Researcher: The target is a polymerase beta nucleotidyltransferase domain-containing protein from Candidatus Stahlbacteria, possibly just one domain: MKELDKIKREIIETSQSYKPREIWLFGSLLEDFDKARDIDIGISGVDKDFFRLAGRLIGVLKKYGKKVDVIPLDWLWEKEVFMKEVRKGIRLYG

The starting binder is an antibody Fv, numbered sequentially along each chain: VH: QVQLVESGPGLVQPSQSLSITCTVSGFSLKDYPIHWVRQSPGKGLEWLGVIGHEGRRRYNAAFISRLSITKDNSKSQVFFKMNSLQPNDTAVYYCDRENDDTDALAYWGQGTLVTVSA VL: DVLMTQSPLSLPVSLGDQASISCRSSQTFEFLYLRLLVEWYLQKPGQSPKLLIYKSDNRAYGVPDRFSGSGSGTDFTLKISRVEAEDLGVYYCFQILKSQYTFGGGTKLEIK

Predicted complex (target, then binder):
Amino acid sequence: MKELDKIKREIIETSQSYKPREIWLFGSLLEDFDKARDIDIGISGVDKDFFRLAGRLIGVLKKYGKKVDVIPLDWLWEKEVFMKEVRKGIRLYG
Amino acid sequence: QVQLVESGPGLVQPSQSLSITCTVSGFSLKDYPIHWVRQSPGKGLEWLGVIGHEGRRRYNAAFISRLSITKDNSKSQVFFKMNSLQPNDTAVYYCDRENDDTDALAYWGQGTLVTVSA
Amino acid sequence: DVLMTQSPLSLPVSLGDQASISCRSSQTFEFLYLRLLVEWYLQKPGQSPKLLIYKSDNRAYGVPDRFSGSGSGTDFTLKISRVEAEDLGVYYCFQILKSQYTFGGGTKLEIK
């Protein structure tokens, strides 16, 4: 749990200068941190610099030994099942 | 039962516009995105665009200057319009709906063949 | 420009053979984990395309368990453990890349 709070802070701190519209943390990390194999992050409002931000997030978070998924929500607005799963998570920003 | 049926003109002259109507049944059009895909001998399957349930649109960049997708929820119809057709636009045109559980394109119409005369 | 490259373009088989079809994105997206957006379709002669696999490795409803999908990053594979006559047709991979949907060029599975 203390590591989860660190992950949340690091996501926000790494992402702020890119002026995202929303940042979501979702998936199994929120259900069972110790067993979760992935850190799933959804970001909207960062289009032209998305790949740069994603790379920085992966670099910062790989120390936790989990696979980092950074998902461009702007590409997926019509994927309603997927977006519903994202919205079950925590909105970190926006 | 989910159904989509495309209705188009069959034959189009070069540089004219194409209009296709997708009529849907077995679901409420206001609740689902509808995609358009075409299939041609030269390029296979090509995604053309999507209209969301709220009317938001996204188009393939190669077609954005000549493509318009609209709909009328009360008539259960989606309207596809593409301008400035050329012979290489000859294709079978499909409208598609996403699956409730997977977001994948699980429901396809039978398609309508559009031939642009040479 | 983003491409989905399928190989082989044509795959002649005997009934009962194992078949393997590959799909690769032209861009390096391994850090994006776009596997959640990969789909496979089969188009049988005279029919519309039919969904086989979604999220790279999940079988759609009614798809036999001889079909399996796998892969990650930019490389994805569809396997058929024992080809049956009903499996003949053209297989397409499909993925959202950079805000657009892109089909692979297709792989024709046919009896030799």
């Amino acid at each position: 749990m203390k590591e989860l709070d660190k992950i949340k802070r690091e996501i926000i701190e790494t992402s702020q200068s890119y002026k995202p519209r929303e940042i979501w943390l979702f998936g199994s990390l929120l259900e069972d941190f110790d067993k979760a194999r992935d850190i799933d992050i959804g970001i909207s409002g960062v289009d032209k610099d998305f790949f740069r931000l994603a790379g920085r997030l992966i670099g910062v978070l790989k120390k936790y030994g989990k696979k980092v998924d950074v998902i461009p929500l702007d590409w997926l607005w019509e994927k309603e099942v997927f977006m519903k799963e994202v919205r079950k998570g925590i909105r970190l920003y926006g | 039962q989910v159904q989509l049926v495309e209705s188009g003109p069959g034959l189009v002259q070069p540089s004219q516009s194409l209009s296709i109507t997708c009529t849907v049944s077995g679901f409420s059009l206001k609740d689902y995105p509808i995609h358009w895909v075409r299939q041609s001998p030269g390029k296979g399957l090509e995604w053309l665009g999507v209209i969301g349930h709220e009317g938001r649109r996204r188009y393939n960049a190669a077609f954005i200057s000549r493509l318009s997708i609209t709909k009328d929820n009360s008539k259960s119809q989606v309207f596809f319009k593409m301008n400035s057709l050329q012979p290489n636009d000859t294709a079978v045109y499909y409208c598609d709906r996403e699956n409730d559980d997977t977001d994948a394109l699980a429901y396809w119409g039978q398609g309508t063949l559009v031939t642009v005369s040479a | 420009d983003v491409l989905m490259t399928q190989s082989p373009l044509s795959l002649p088989v005997s009934l009962g053979d194992q078949a393997s079809i590959s799909c690769r994105s032209s861009q390096t997206f391994e850090f994006l984990y776009l596997r959640l957006l990969v789909e496979w379709y089969l188009q049988k002669p005279g029919q519309s395309p039919k969904l086989l696999i979604y999220k790279s490795d999940n079988r759609a409803y009614g798809v036999p368990d001889r079909f399996s999908g796998s892969g990650s990053g930019t490389d994805f594979t569809l396997k058929i453990s024992r080809v049956e006559a009903e499996d003949l047709g053209v297989y397409y991979c499909f993925q959202i890349l950079k805000s657009q949907y892109t089909f692979g060029g297709g792989t024709k599975l046919e009896i030799k």

Where does it sit?

Modeller: Its heavy-chain loops meet the target's W77 to F82, where a charged loop enters a helix. Its light-chain loops reach the target's F51, K67 and W75 to K79. All structures and binding effects here are computer predictions, not measurements.

Researcher: The first trial changes heavy-chain P to N at position 33, light-chain L to F at 37 and light-chain S to G at 99. The old residues touch the target's E78 and E80, L76, and W75 respectively. Does this strengthen binding?

Modeller: No, predicted binding gets much weaker. No reliable pose emerges, and no single change can be blamed.

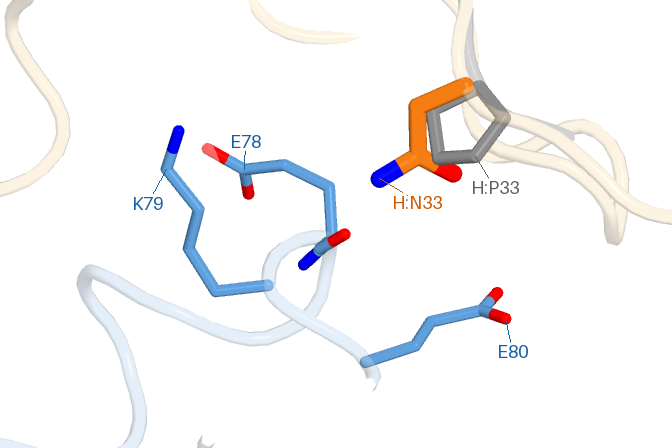
Heavy-chain P to N at 33, overlaid on the earlier pose near E78, K79 and E80, with the old side chain gray, the new orange and target residues blue. Throughout, dashed lines are the polar contacts of just the one model drawn; the text goes by what most predictions agree on, which may be fewer bonds.

Researcher: Take heavy-chain R to T at position 57, heavy-chain R to K at 58 and light-chain F to Q at 31. R57 grazes the target's W77, R58 bonds to W75's backbone and E78, and F31 contacts F51. What's the verdict?

Modeller: Favourable: predicted binding improves, making this the working design. K58 keeps the backbone hydrogen bond and salt bridge while adding packing against W77. T57 stays peripheral, and Q31 meets the target's I58. The added packing may help, but the credit is shared.

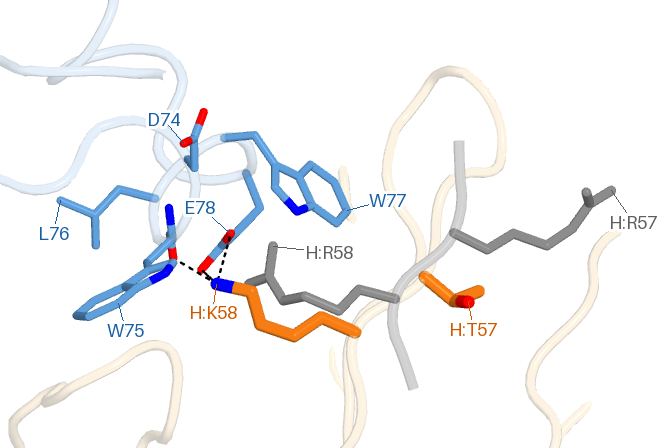
Heavy-chain R to K at 58 and R to T at 57, near W75, W77 and E78.

Researcher: Now heavy-chain R to T at position 56, light-chain Y to L at 33 and light-chain Y to F at 101. R56 rests against the target's W77, Y33 against P72, and Y101 hydrogen-bonds to E78. Is that bad news?

Modeller: Yes, predicted binding suffers badly, with no dependable pose. Phenylalanine lacks the hydroxyl for bonding to E78, though any of the three could be responsible.

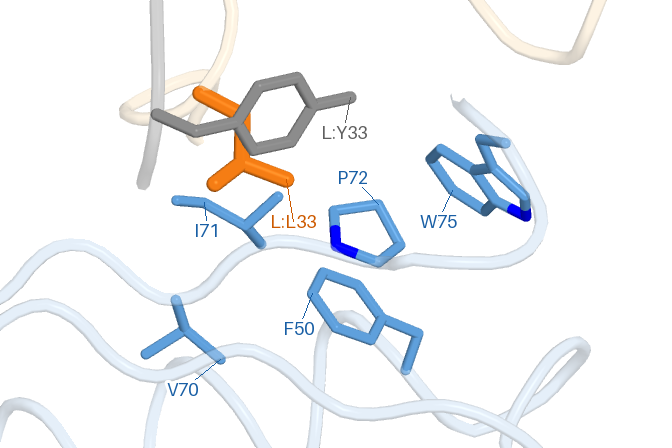
Light-chain Y to L at 33, near I71, P72 and W75.

Researcher: Heavy-chain D103 touches the target's K79 and V81 and hydrogen-bonds to the backbone of E80, V81 and F82. Does D to V at position 103 strengthen binding?

Modeller: No, modelled binding falls sharply, and the pose is unresolved. Aspartate probably caps the exposed backbone NH groups at the helix's start, which valine cannot do.

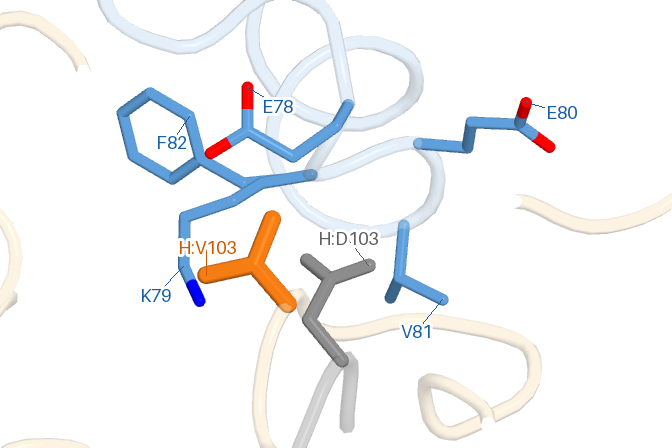
Heavy-chain D to V at 103, overlaid on the earlier pose near E80, V81 and F82.

Researcher: What about heavy-chain V to Y at position 50, heavy-chain R to F at 56 and light-chain F to M at 29? The originals contact the target's E78, W77 and F51 respectively.

Modeller: Unfavourable, with far weaker predicted binding and no trustworthy pose. Tyrosine may crowd the target's loop, but its effect isn't isolated.

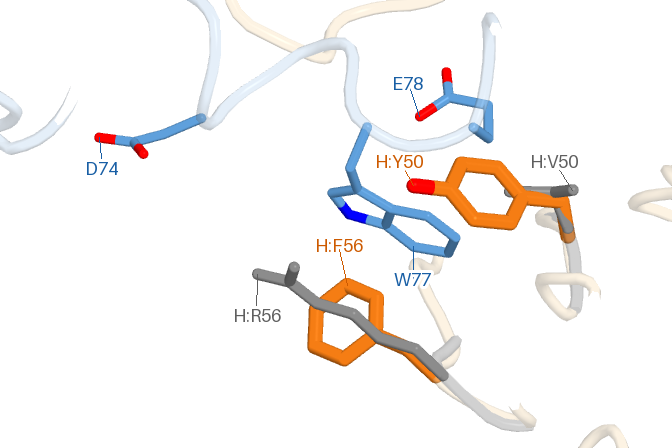
Heavy-chain V to Y at 50 and R to F at 56, overlaid on the earlier pose near W77 and E78.

Researcher: Light-chain L32 lies against the target's F51 and A54. Is L to S at position 32 bad news?

Modeller: No, good news: predicted binding rises, and the working design takes S32. It hydrogen-bonds to the target's D69 instead. A small polar residue seems to let this loop settle along the target's strand.

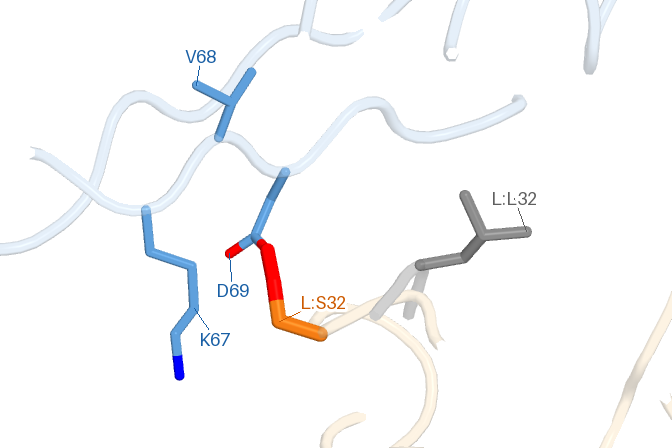
Light-chain L to S at 32, with the old binder overlaid on the new pose near K67, V68 and D69.

Researcher: Light-chain K98 contacts the target's F51 and W75. Does K to F at position 98 strengthen binding?

Modeller: Yes, predicted binding strengthens, so F98 joins the working design. It meets the same two rings, which probably suit an aromatic neighbour better than a charged one. Light-chain Q31 also gains a hydrogen bond to the target's V70 backbone.

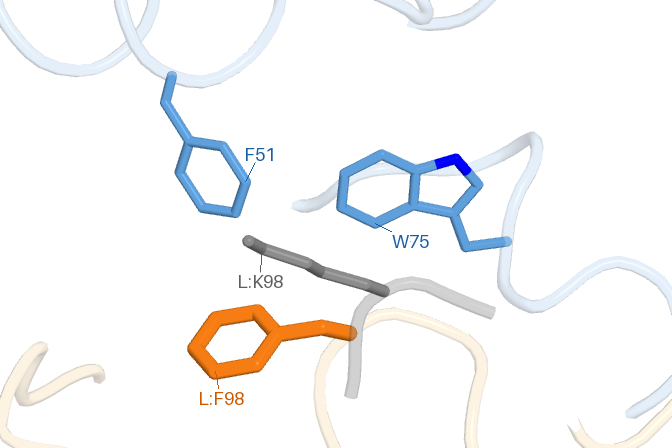
Light-chain K to F at 98, beside F51 and W75.

Researcher: Light-chain Y101 both hydrogen-bonds to and leans on the target's E78. Your verdict on Y to H at position 101?

Modeller: Unfavourable: computed binding is much weaker. Histidine keeps the bond but loses the packing, perhaps because it is shorter. Light-chain E39 also loses its salt bridge to the target's K79.

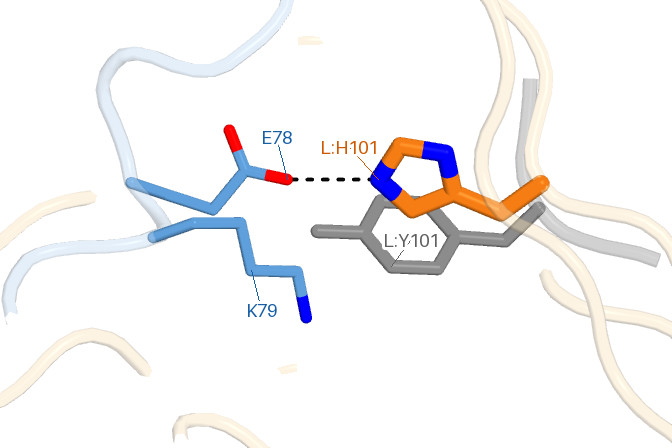
Light-chain Y to H at 101, beside E78 and K79.

Researcher: Back to heavy-chain D103, on the target's K79 to F82. Is D to Y at position 103 bad news?

Modeller: Yes, predicted binding suffers greatly. Tyrosine rests on V81 and F82, but the hydrogen bonds to the helix backbone vanish and the pose shifts. As with valine, the missing cap is the likely cause.

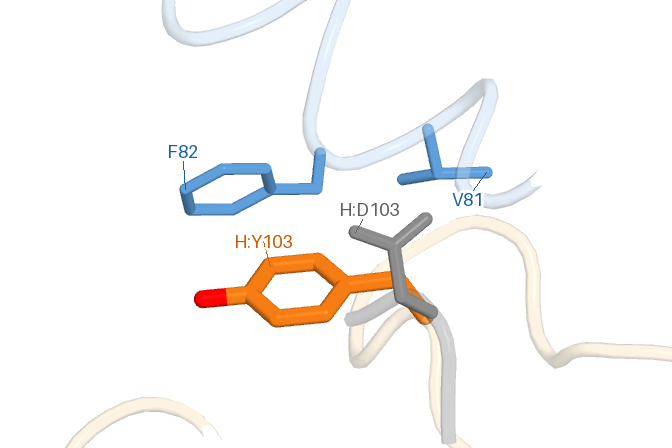
Heavy-chain D to Y at 103, with the old binder overlaid on the new pose near V81 and F82.

Researcher: Heavy-chain V50 sits against the target's W77 and E78. Does V to T at position 50 strengthen binding?

Modeller: No, it is predicted to be far weaker. Threonine keeps only W77, the pose moves, and heavy-chain H53 and K58 lose hydrogen bonds to the target's E80 and W75. The two side chains are similar in size, so polarity may be the problem.

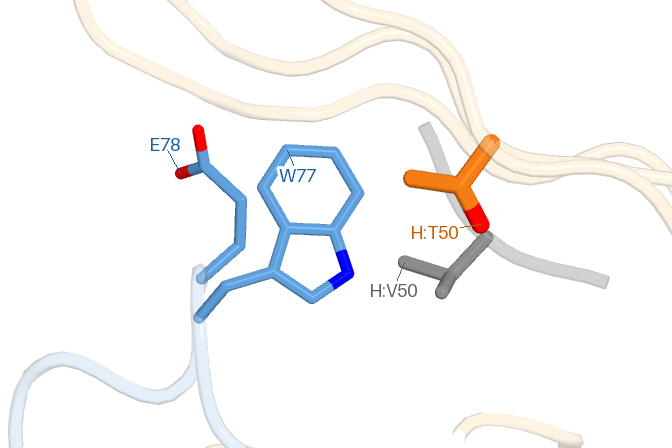
Heavy-chain V to T at 50, beside W77 and E78.

Researcher: Heavy-chain G52 only brushes the target's W77. What's the verdict on G to F at position 52?

Modeller: Unfavourable, with much weaker predicted binding and no convincing pose. There may be no room for a ring, or the binder's loop may need glycine's flexibility.

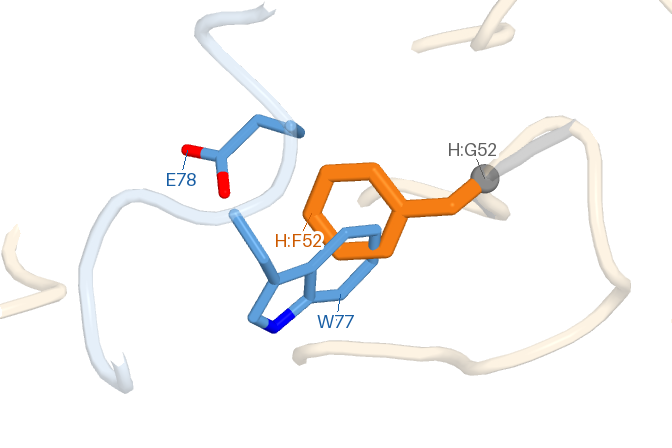
Heavy-chain G to F at 52, overlaid on the earlier pose near W77 and E78.

Researcher: Return to light-chain Y101, bonded to and resting on the target's E78. Is Y to W at position 101 bad news?

Modeller: Yes, modelled binding drops steeply. Tryptophan keeps both interactions and adds K79, although light-chain S32 loses a backbone bond to the target's D69. The contacts don't really explain so large a loss.

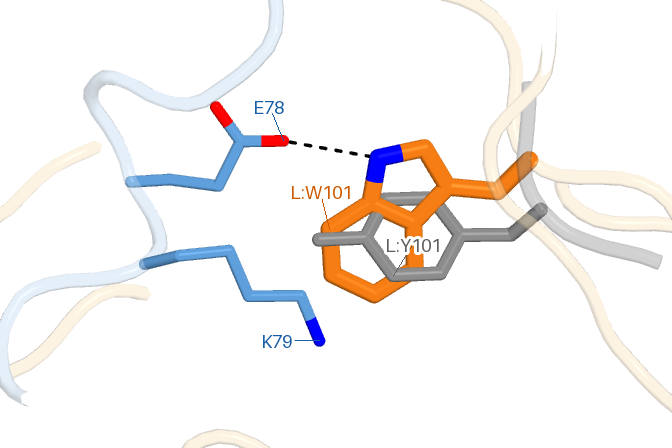
Light-chain Y to W at 101, beside E78 and K79.

Researcher: Combine heavy-chain P to N at position 33, heavy-chain D to Y at 103 and light-chain Y to F at 33. P33 touches the target's E78 and E80, D103 holds K79 to F82, and Y33 contacts D69 and I71. Does binding strengthen?

Modeller: No, predicted binding is far weaker, without a credible pose. Y103 is damaging alone, so this says little about the other changes.

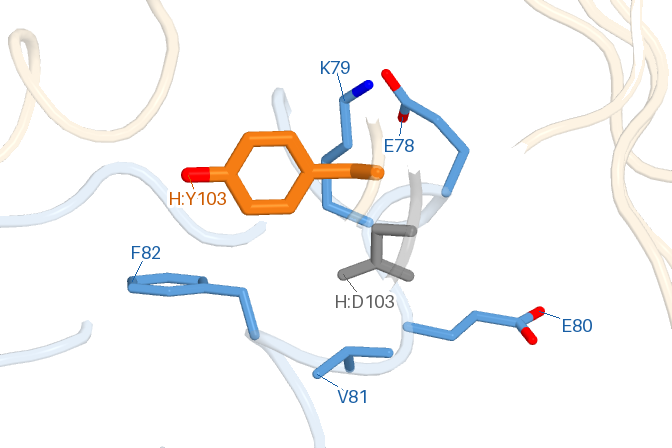
Heavy-chain D to Y at 103, near K79, E80, V81 and F82.

Researcher: Consider heavy-chain H to K at position 53, light-chain Y to W at 33 and light-chain S to G at 99. H53 hydrogen-bonds to the target's E80, Y33 contacts D69 and I71, and S99 touches W75. The verdict?

Modeller: Neutral. Predicted binding is about the same, and the working design stays. K53 forms a salt bridge with E80, W33 spreads across D69 to P72 and W75, and G99 nearly loses contact. Lost bonds to the target's K79 and D69 may offset the gains.

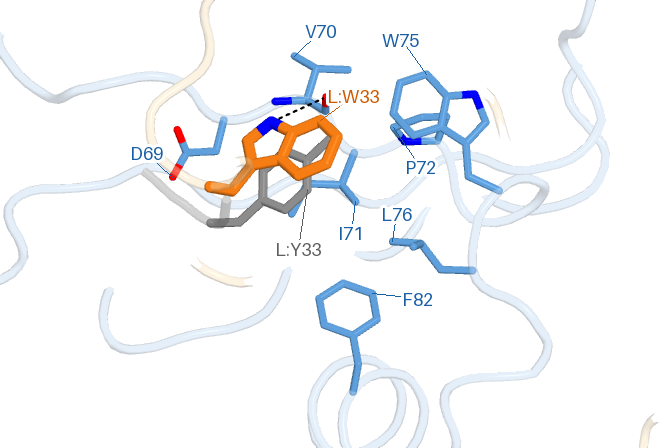
Light-chain Y to W at 33, near D69, V70, I71, P72 and W75.

Researcher: Light-chain L37 lightly touches the target's L76, K79 and F82. Is L to I at position 37 bad news?

Modeller: Yes, predicted binding suffers. Isoleucine grazes only L76, and light-chain Q31, S32 and Y33 lose hydrogen bonds to the target's V70 and D69. Branching nearer the backbone may disturb that binder loop.

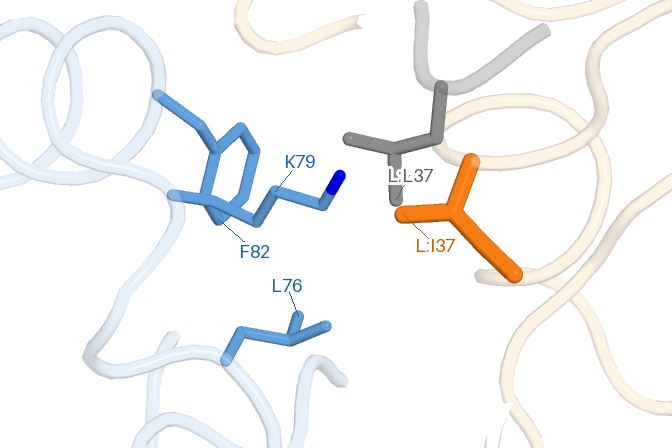
Light-chain L to I at 37, near L76, K79 and F82.

Researcher: Which design comes out best overall?

Modeller: The one carrying heavy-chain T57 and K58 with light-chain Q31, S32 and F98. Its predicted binding is far better than the start's, with moderate confidence in the interface: VH: QVQLVESGPGLVQPSQSLSITCTVSGFSLKDYPIHWVRQSPGKGLEWLGVIGHEGRTKYNAAFISRLSITKDNSKSQVFFKMNSLQPNDTAVYYCDRENDDTDALAYWGQGTLVTVSA VL: DVLMTQSPLSLPVSLGDQASISCRSSQTFEQSYLRLLVEWYLQKPGQSPKLLIYKSDNRAYGVPDRFSGSGSGTDFTLKISRVEAEDLGVYYCFQILFSQYTFGGGTKLEIK

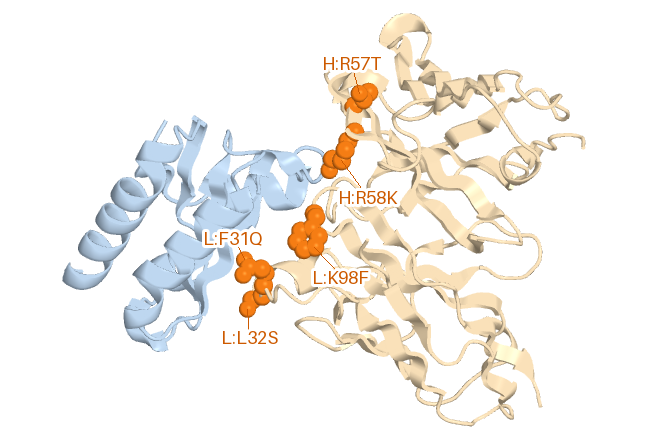
The whole final complex, target pale blue and binder pale orange, with side chains that differ from the start as orange spheres.

Researcher: So what does this target want?

Modeller: The predictions favour aspartate at heavy-chain 103 to cap the target's E80 to F82. Around the target's W77 and E78, they favour small, nonpolar V50, glycine at 52 and a positive charge at 58 on the heavy chain, plus light-chain Y101.

The target's F51 and W75 suit an aromatic at light-chain 98. Its strand around D69 suits hydrogen-bonding partners, especially a small polar residue at light-chain 32.

The predictions argue against removing the cap, adding polarity at heavy-chain 50 or bulk at 52, changing the ring at light-chain 101, or putting isoleucine at light-chain 37. Extra contacts alone don't ensure better predicted binding.